Nanobody design against a halobacterial UspA domain

The target is a UspA (universal stress protein A) domain protein from Halobacteria.

Target sequence: MVVVAAVDRSDHAKQVVKQGETLAKQFDDELHILHIISRSEFRNLQRENIDRNDEAIDMESIREFAAKQAEKAAEDIEGPYETVGRVGDASSDVVSYAKKHAARYIVIGGRKRSPAGKAVFGSTAQSILLNSESPVISIIKDES

Starting nanobody: EVQLVESGGGLVQAGGSLRLSCVASGIGFNLDFMAWYRQPPGNERDWVATIFGDDTYYADSVKGRFTVSRDNAKNTLYLQMNSLEPEDTATYYCWDFNENIWGQGTLVTVSS

Structure prediction before any mutation:
Amino acid sequence: MVVVAAVDRSDHAKQVVKQGETLAKQFDDELHILHIISRSEFRNLQRENIDRNDEAIDMESIREFAAKQAEKAAEDIEGPYETVGRVGDASSDVVSYAKKHAARYIVIGGRKRSPAGKAVFGSTAQSILLNSESPVISIIKDES
Amino acid sequence: EVQLVESGGGLVQAGGSLRLSCVASGIGFNLDFMAWYRQPPGNERDWVATIFGDDTYYADSVKGRFTVSRDNAKNTLYLQMNSLEPEDTATYYCWDFNENIWGQGTLVTVSS
């Protein structure tokens, strides 16, 4: 089966991937590491490149850039793993990917946002939790 | 699984026009994020055009001459190619960005 680790570009992404590797090894599963570039970020990248260089960025280069962000999150693990770069909506694309591959687990990041220490999920994480058919594991970043 | 099949290629004289089609089939596909690439004989594959929702993007070499569009009811991506030049001679491929799936290609030959 597959363990899906969904990562952003923060340093916390490495902890998400590390936990994903541990689970994948324990179950003899494949580890797939996803990075989703938002639609607005994609449009901003295109606009910026057109403004600066008077040309659009080719789509394969953007896919490679997204996959490189997933690869950076994996720099501290041994492998094996597969990196996947996408453009879209992070919550729906993670859920759809996990469903397509019959993922055993989805591993995501989270953070505390309340000064009282109450764990809070951002809108992306909350949507994944509510809509996933796979068990979801959230790795909470400590802000102490 | 998604499959992509291109058609509409052929021989055309310089200054002419062709319309390429890319028909998508399979379960769970959408045409929201698609691209056209081309491979000139003996050369690397080059990006041609992208469609992303309602936005379109073009390589400089085709801007103003080529138009990418989509008909979701027919599950078809189009490339309208006008004012064709011999340098446009290539095999043209459609590509699904998120699934990383390519079509088989359709050959366009532009004679002078």
């Amino acid at each position: 089966m597959v363990v899906v680790a969904a990562v952003d570009r923060s340093d916390h992404a490495k902890q998400v991937v590390k936990q994903g590797e541990t689970l994948a090894k324990q179950f003899d599963d494949e580890l797939h590491i996803l990075h989703i570039i938002s639609r607005s970020e994609f449009r901003n990248l295109q606009r910026e490149n057109i403004d600066r260089n008077d040309e659009a960025i080719d789509m394969e280069s953007i896919r490679e850039f997204a996959a490189k962000q997933a690869e950076k999150a994996a720099e501290d693990i041994e492998g094996p793993y597969e990196t996947v770069g996408r453009v879209g909506d992070a919550s729906s694309d993670v859920v759809s990917y996990a469903k397509k591959h019959a993922a055993r687990y989805i591993v995501i990041g989270g953070r505390k946002r309340s000064p009282a220490g109450k764990a809070v999920f951002g809108s992306t994480a909350q949507s994944i939790l509510l809509n996933s058919e796979s068990p979801v594991i959230s790795i909470i970043k400590d802000e102490s | 699984e998604v499959q992509l099949v291109e058609s509409g290629g052929g021989l055309v004289q310089a200054g002419g026009s062709l319309r390429l089609s890319c028909v998508a089939s399979g379960i769970g596909f959408n045409l929201d994020f698609m691209a056209w690439y081309r491979q000139p004989p003996g050369n690397e594959r080059d990006w041609v055009a992208t469609i992303f929702g309602d936005d379109t993007y073009y390589a400089d070499s085709v801007k103003g001459r080529f138009t990418v569009s989509r008909d979701n009811a027919k599950n078809t991506l189009y490339l309208q190619m006008n004012s064709l030049e011999p340098e446009d001679t290539a095999t043209y491929y459609c590509w699904d960005f998120n699934e990383n799936i390519w079509g088989q290609g359709t050959l366009v030959t532009v004679s002078s």

The site spans helical residues Arg39, Phe42, Gln46, Met59, Glu60 and Arg63, the loop around Ile57, and a strand carrying Arg86 and Val87. Numbering is sequential along each chain and follows no antibody scheme. All structures and binding outcomes here are computed predictions, and none has been measured. Each variant is built on and compared with the reference, the best design up to that point.

Variant 1. Thr50→Tyr + Phe52→Tyr: predicted affinity improves over the starting design. In CDR2, Thr50 only rests against the target's Met59. Tyr50 also reaches Phe42 and Asp58 and hydrogen-bonds to Gln46 and the Ile57 backbone. Tyr52 keeps the old ring's contacts with Arg39, Phe42 and Val87, adding Met59 and a hydrogen bond to the Gly88 backbone. The binder's Asp32 loses its salt bridge to Arg39. Tyrosine plausibly suits this mix of nonpolar side chains and exposed backbone, though neither swap can be credited alone. Both are carried forward.

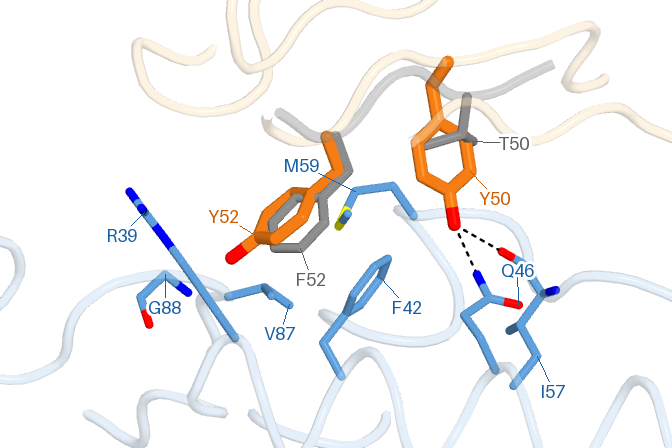
Thr50→Tyr and Phe52→Tyr (old side chains gray, new ones orange) beside target residues in blue, including Phe42, Gln46, Met59 and Gly88. Here and below, any dashes link polar atoms that lie close in one sampled model; some don't hold up in repeat predictions, and the text doesn't count them.

Variant 2. Phe97→Gln is likely a setback for binding. In CDR3, Phe97 lies against the target's Met59 and hydrogen-bonds through its backbone to Arg63. The glutamine variant cannot be placed reliably, but a polar amide is presumably a poor partner for methionine. Phe97 stays.

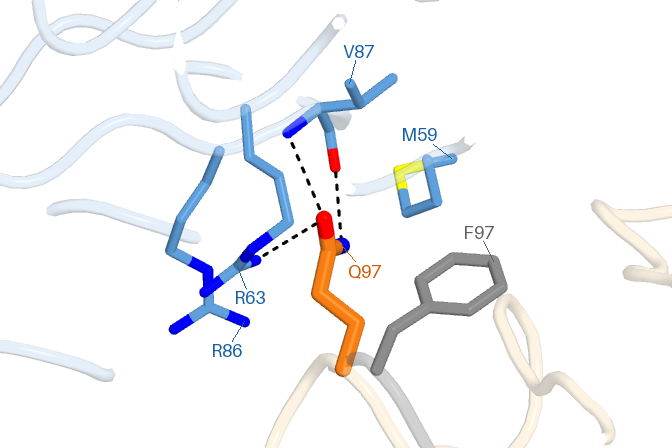
Phe97→Gln with the target's Met59, Arg63, Arg86 and Val87.

Variant 3. With Tyr50→Ser, the binder is predicted to bind far more weakly than the reference. No dependable binding arrangement emerges. Serine keeps a hydroxyl but is probably too short to replace the tyrosine's hold on the target's Ile57 backbone and Met59. The swap is dropped.

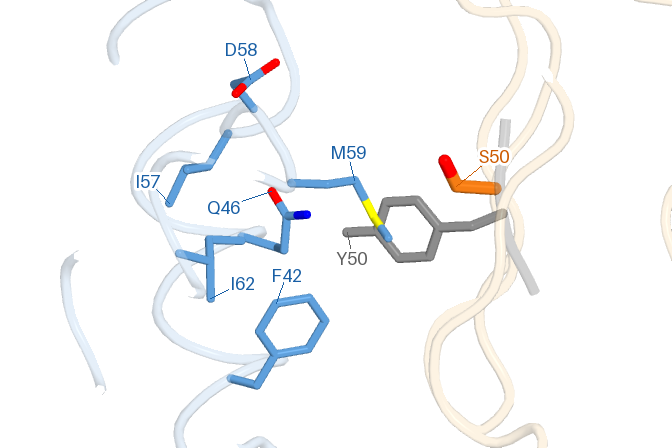
Tyr50→Ser with the target's Phe42, Gln46, Ile57 and Met59.

Variant 4. Tyr57→Phe + Asn100→Pro is expected to bind much more loosely. Tyr57, in CDR2, sits against the target's Phe42, Gln46 and Ala56, while Asn100, in CDR3, only grazes Arg63. The variant's position on the target is uncertain, and the cost could come from the missing hydroxyl, a proline constraining the loop, or both. Neither swap is kept.

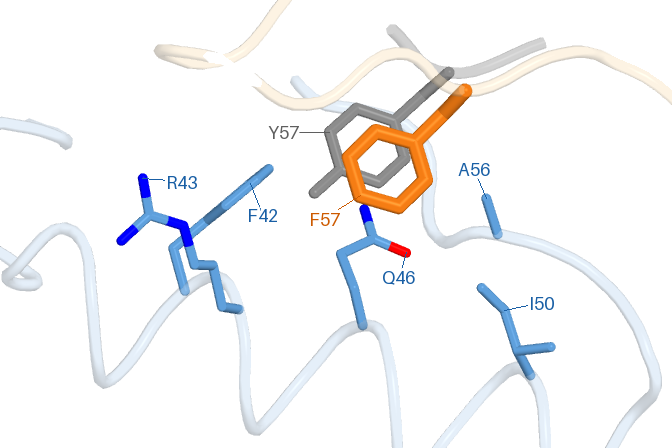
Tyr57→Phe with the target's Phe42, Gln46, Ile50 and Ala56.

Variant 5. Tyr57→Glu: predicted affinity declines from the reference. The model offers no trustworthy complex to inspect. A flexible, charged side chain would seem ill suited to replace a ring that covers the target's Phe42 and Ala56. Tyr57 stays.

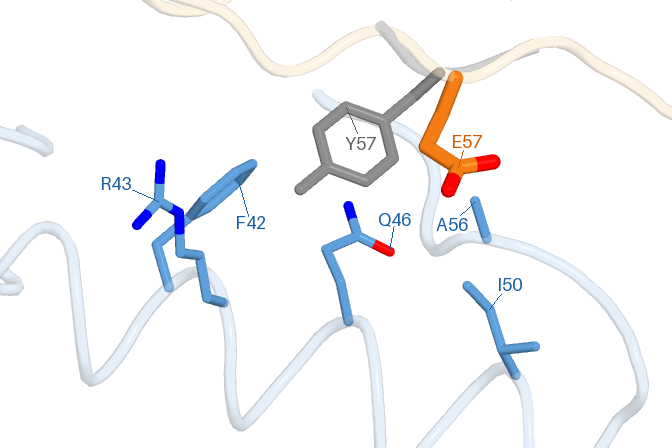
Tyr57→Glu with the target's Phe42, Arg43, Gln46 and Ala56.

Variant 6. Phe97→Ile is likely an improvement in binding. Isoleucine preserves the contact with the target's Met59 and the backbone hydrogen bond to Arg63, and now packs against Arg63 too. Elsewhere, the binder's Tyr52 loses its bond to Gly88. Taken with the glutamine result, this suggests that the position needs a hydrophobic side chain, and that a compact one fits better than a ring. Ile97 joins the reference.

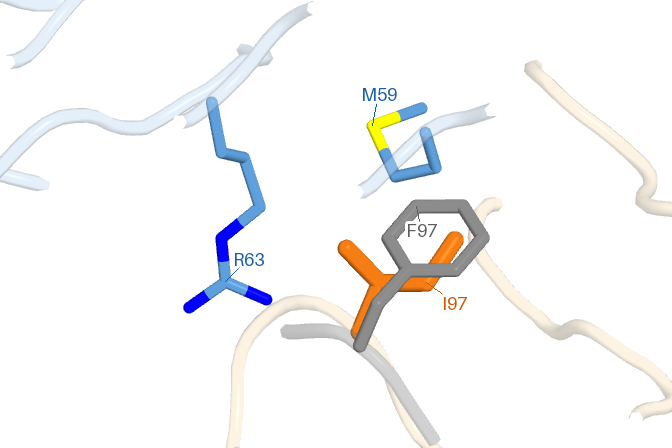
Phe97→Ile with the target's Met59 and Arg63.

Variant 7. With Asp54→Gln + Trp95→Gly, modelled binding is far weaker than the reference's. Asp54, in CDR2, has no lasting contact with the target, whereas Trp95, in CDR3, spreads across Met59, Glu60 and Arg63. The variant finds no convincing placement. Removing the large indole is the likelier cause, although the pair does not isolate it. Both swaps are dropped.

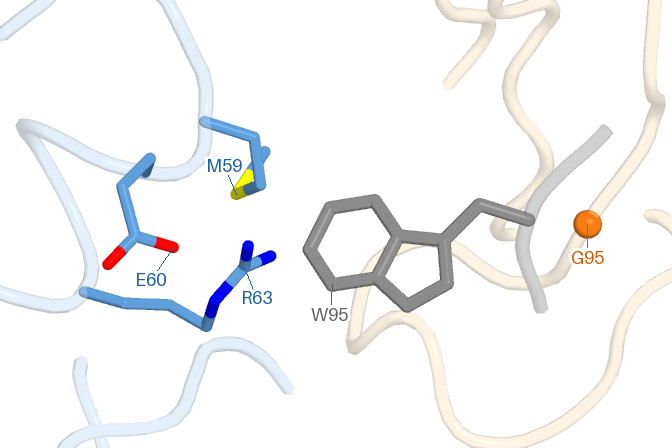
Trp95→Gly with the target's Met59, Glu60 and Arg63.

Variant 8. Tyr57→Val is predicted to loosen binding sharply, and leaves the complex poorly defined. Valine is nonpolar but probably too short to span the target's Phe42, Gln46 and Ala56 as tyrosine does, so hydrophobic character alone appears insufficient here. The reference is unchanged.

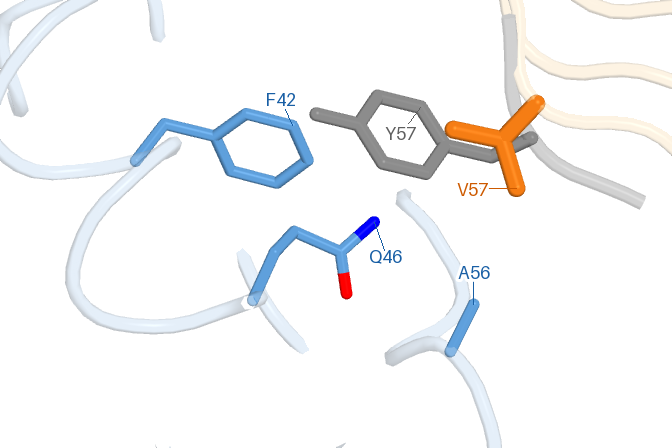
Tyr57→Val with the target's Phe42, Gln46 and Ala56.

Variant 9. Tyr52→Ser + Asn98→Leu: computed affinity falls steeply. In the current reference, Tyr52 contacts the target's Arg39, Phe42 and Val87 and hydrogen-bonds to the Arg39 backbone. Asn98, in CDR3, just brushes Arg86, Val87 and Asp93. The new contacts cannot be read with confidence. Serine would leave the ring's space empty, and leucine would bring a greasy group near charged residues, so either could contribute. Neither is kept.

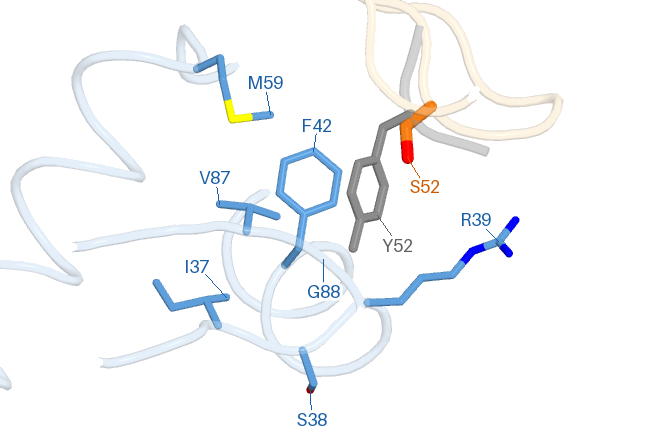
Tyr52→Ser, with the variant overlaid on the earlier design's pose, near the target's Arg39, Phe42, Val87 and Gly88.

Variant 10. Tyr50→Ile + Tyr57→Thr is likely a major setback, with no reliable model of the bound state. Both rings that flank the target's Phe42 and Gln46 give way to short, branched side chains, and isoleucine cannot make Tyr50's side-chain hydrogen bonds. How the loss divides between them is unknown. Both tyrosines stay.

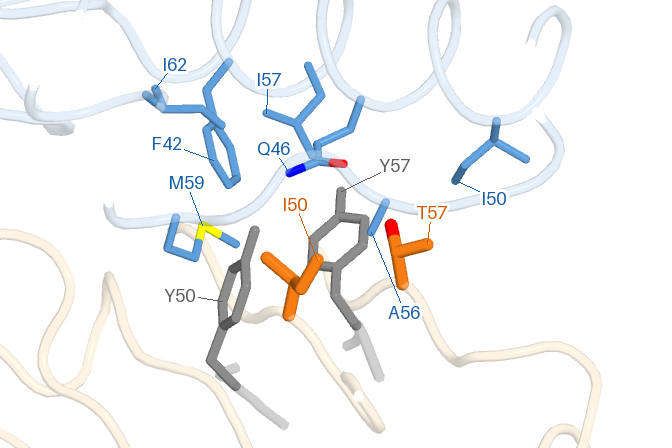
Tyr50→Ile and Tyr57→Thr with the target's Phe42, Gln46, Ala56, Ile57 and Met59.

Variant 11. With Asn100→Asp, the binder is expected to bind more strongly than the reference. Asn100 has no persistent target contact at this stage, and aspartate only lightly touches Arg63 and Arg86. Such faint contacts explain little, but a negative charge near these arginines may help through longer-range attraction. Asp100 is carried forward.

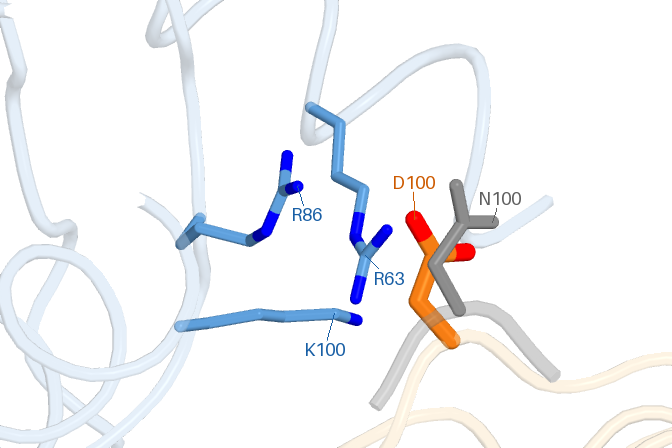
Asn100→Asp with the target's Arg63, Arg86 and Lys100.

Variant 12. Tyr57→Asp is predicted to bind much more loosely, and its placement is unresolved. Like glutamate and valine, aspartate lacks the broad ring that lies over the target's Phe42, Gln46 and Ala56, which is probably the shared problem. Tyr57 stays.

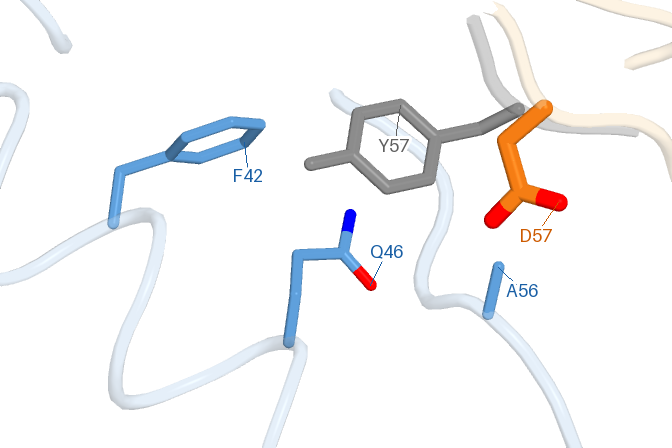
Tyr57→Asp, with the variant overlaid on the earlier design's pose, near the target's Phe42, Gln46 and Ala56.

Variant 13. Tyr50→Thr: predicted affinity drops far below the reference. Restoring the starting residue leaves only a glancing contact with the target's Met59, losing the packing against Phe42 and Asp58 and the hydrogen bonds to Gln46 and Ile57. The binder's Tyr37 also shifts its hydrogen bond from the Glu60 side chain to that residue's backbone. This lone reversal supports a real contribution from Tyr50, which is retained.

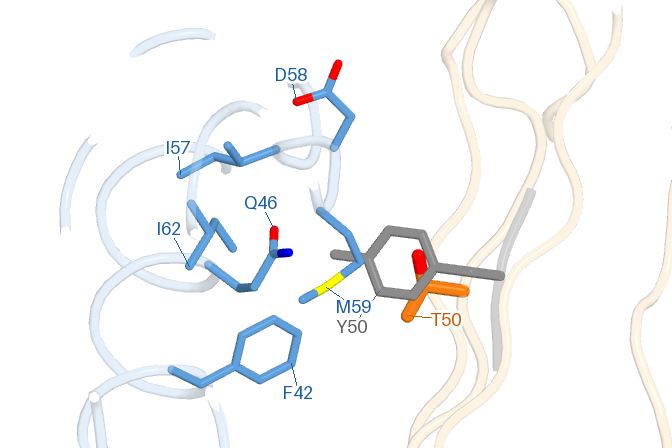
Tyr50→Thr with the target's Phe42, Gln46, Ile57 and Met59.

Variant 14. Phe33→Pro + Tyr50→Asn is likely an improvement in binding. In CDR1, Phe33 leans on the target's Arg39, whereas proline meets Val87. Asn50 gives up Phe42, Gln46 and Asp58, but keeps the Ile57 backbone hydrogen bond and the Met59 packing, and adds a bond to the Met59 backbone. The binder's Ala35 now reaches Met59, and Tyr52 trades Met59 for Gly88. The amide may engage the target's backbone in a way that serine and threonine cannot, but Asn50 is never tried without Pro33, so the gain belongs to the pair. Both enter the reference.

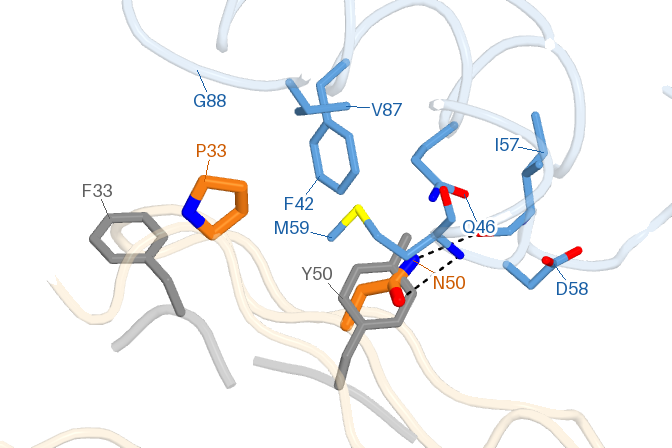
Phe33→Pro and Tyr50→Asn with the target's Phe42, Ile57, Met59 and Val87.

Variant 15. With Tyr52→Leu + Ile97→Phe, the binder is computed to bind far more weakly. Leucine still contacts the target's Arg39, Phe42 and Val87 but loses the packing and hydrogen bond at Gly88, and the binder's Asp55 loses its salt bridge to Arg39. Phe97 keeps isoleucine's contacts and adds Ile62, Gly85 and Arg86, so a wider footprint need not mean better predicted binding. The lost polar bonds may matter, and variant 6 already favors isoleucine over phenylalanine, but the effects are not separated. Neither swap is kept.

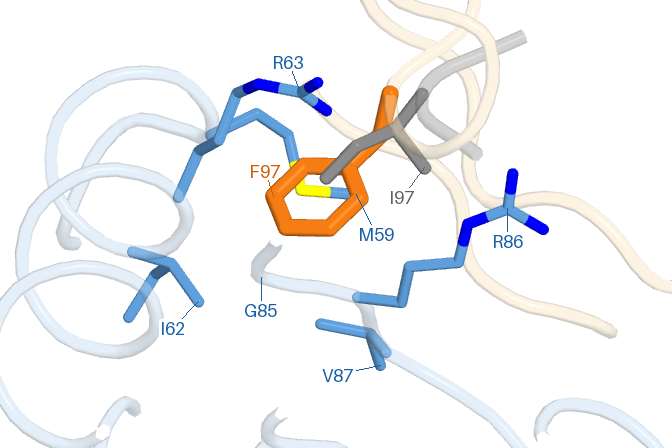
Ile97→Phe with the target's Met59, Ile62, Arg63, Arg86 and Val87.

The best design overall is variant 14, which differs from the start by Phe33→Pro + Thr50→Asn + Phe52→Tyr + Phe97→Ile + Asn100→Asp. It is predicted to bind far better than the starting nanobody, with moderate confidence in the modelled interface.

Final nanobody: EVQLVESGGGLVQAGGSLRLSCVASGIGFNLDPMAWYRQPPGNERDWVANIYGDDTYYADSVKGRFTVSRDNAKNTLYLQMNSLEPEDTATYYCWDINEDIWGQGTLVTVSS

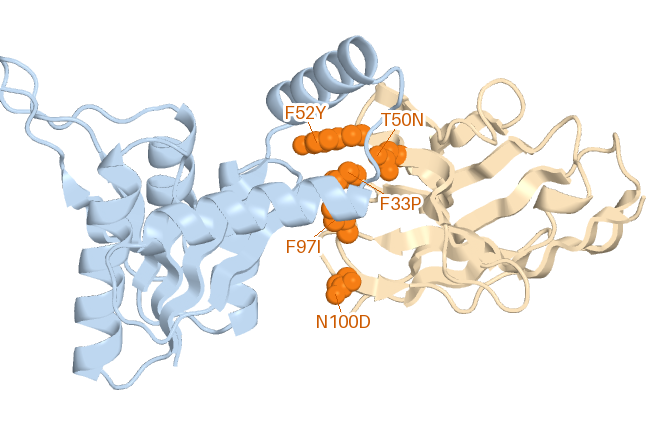
The whole final complex, with the target in pale blue, the binder in pale orange and side chains that differ from the start as orange spheres.

The predictions favor a binder that covers the target's Met59, Phe42 and Val87 while hydrogen-bonding to nearby backbone. Around Met59, that means the large Trp95, a compact hydrophobic Ile97, and a side chain at binder position 50 that reaches the Ile57 backbone: tyrosine, or asparagine together with Pro33. Around Phe42, they favor Tyr57 and Tyr52, the latter also bonding to the Gly88 backbone. Acidic binder residues suit the basic rim: in the final model Asp55 pairs with Arg39 and Arg43, Glu99 with Lys100, and Asp100 with Arg63, though only Asp100 is tested.

The predictions argue against serine or threonine at position 50, short or acidic side chains at 57, and glutamine at 97. Shrinking Tyr52 or Trp95 also looks risky, although that evidence comes only from paired swaps.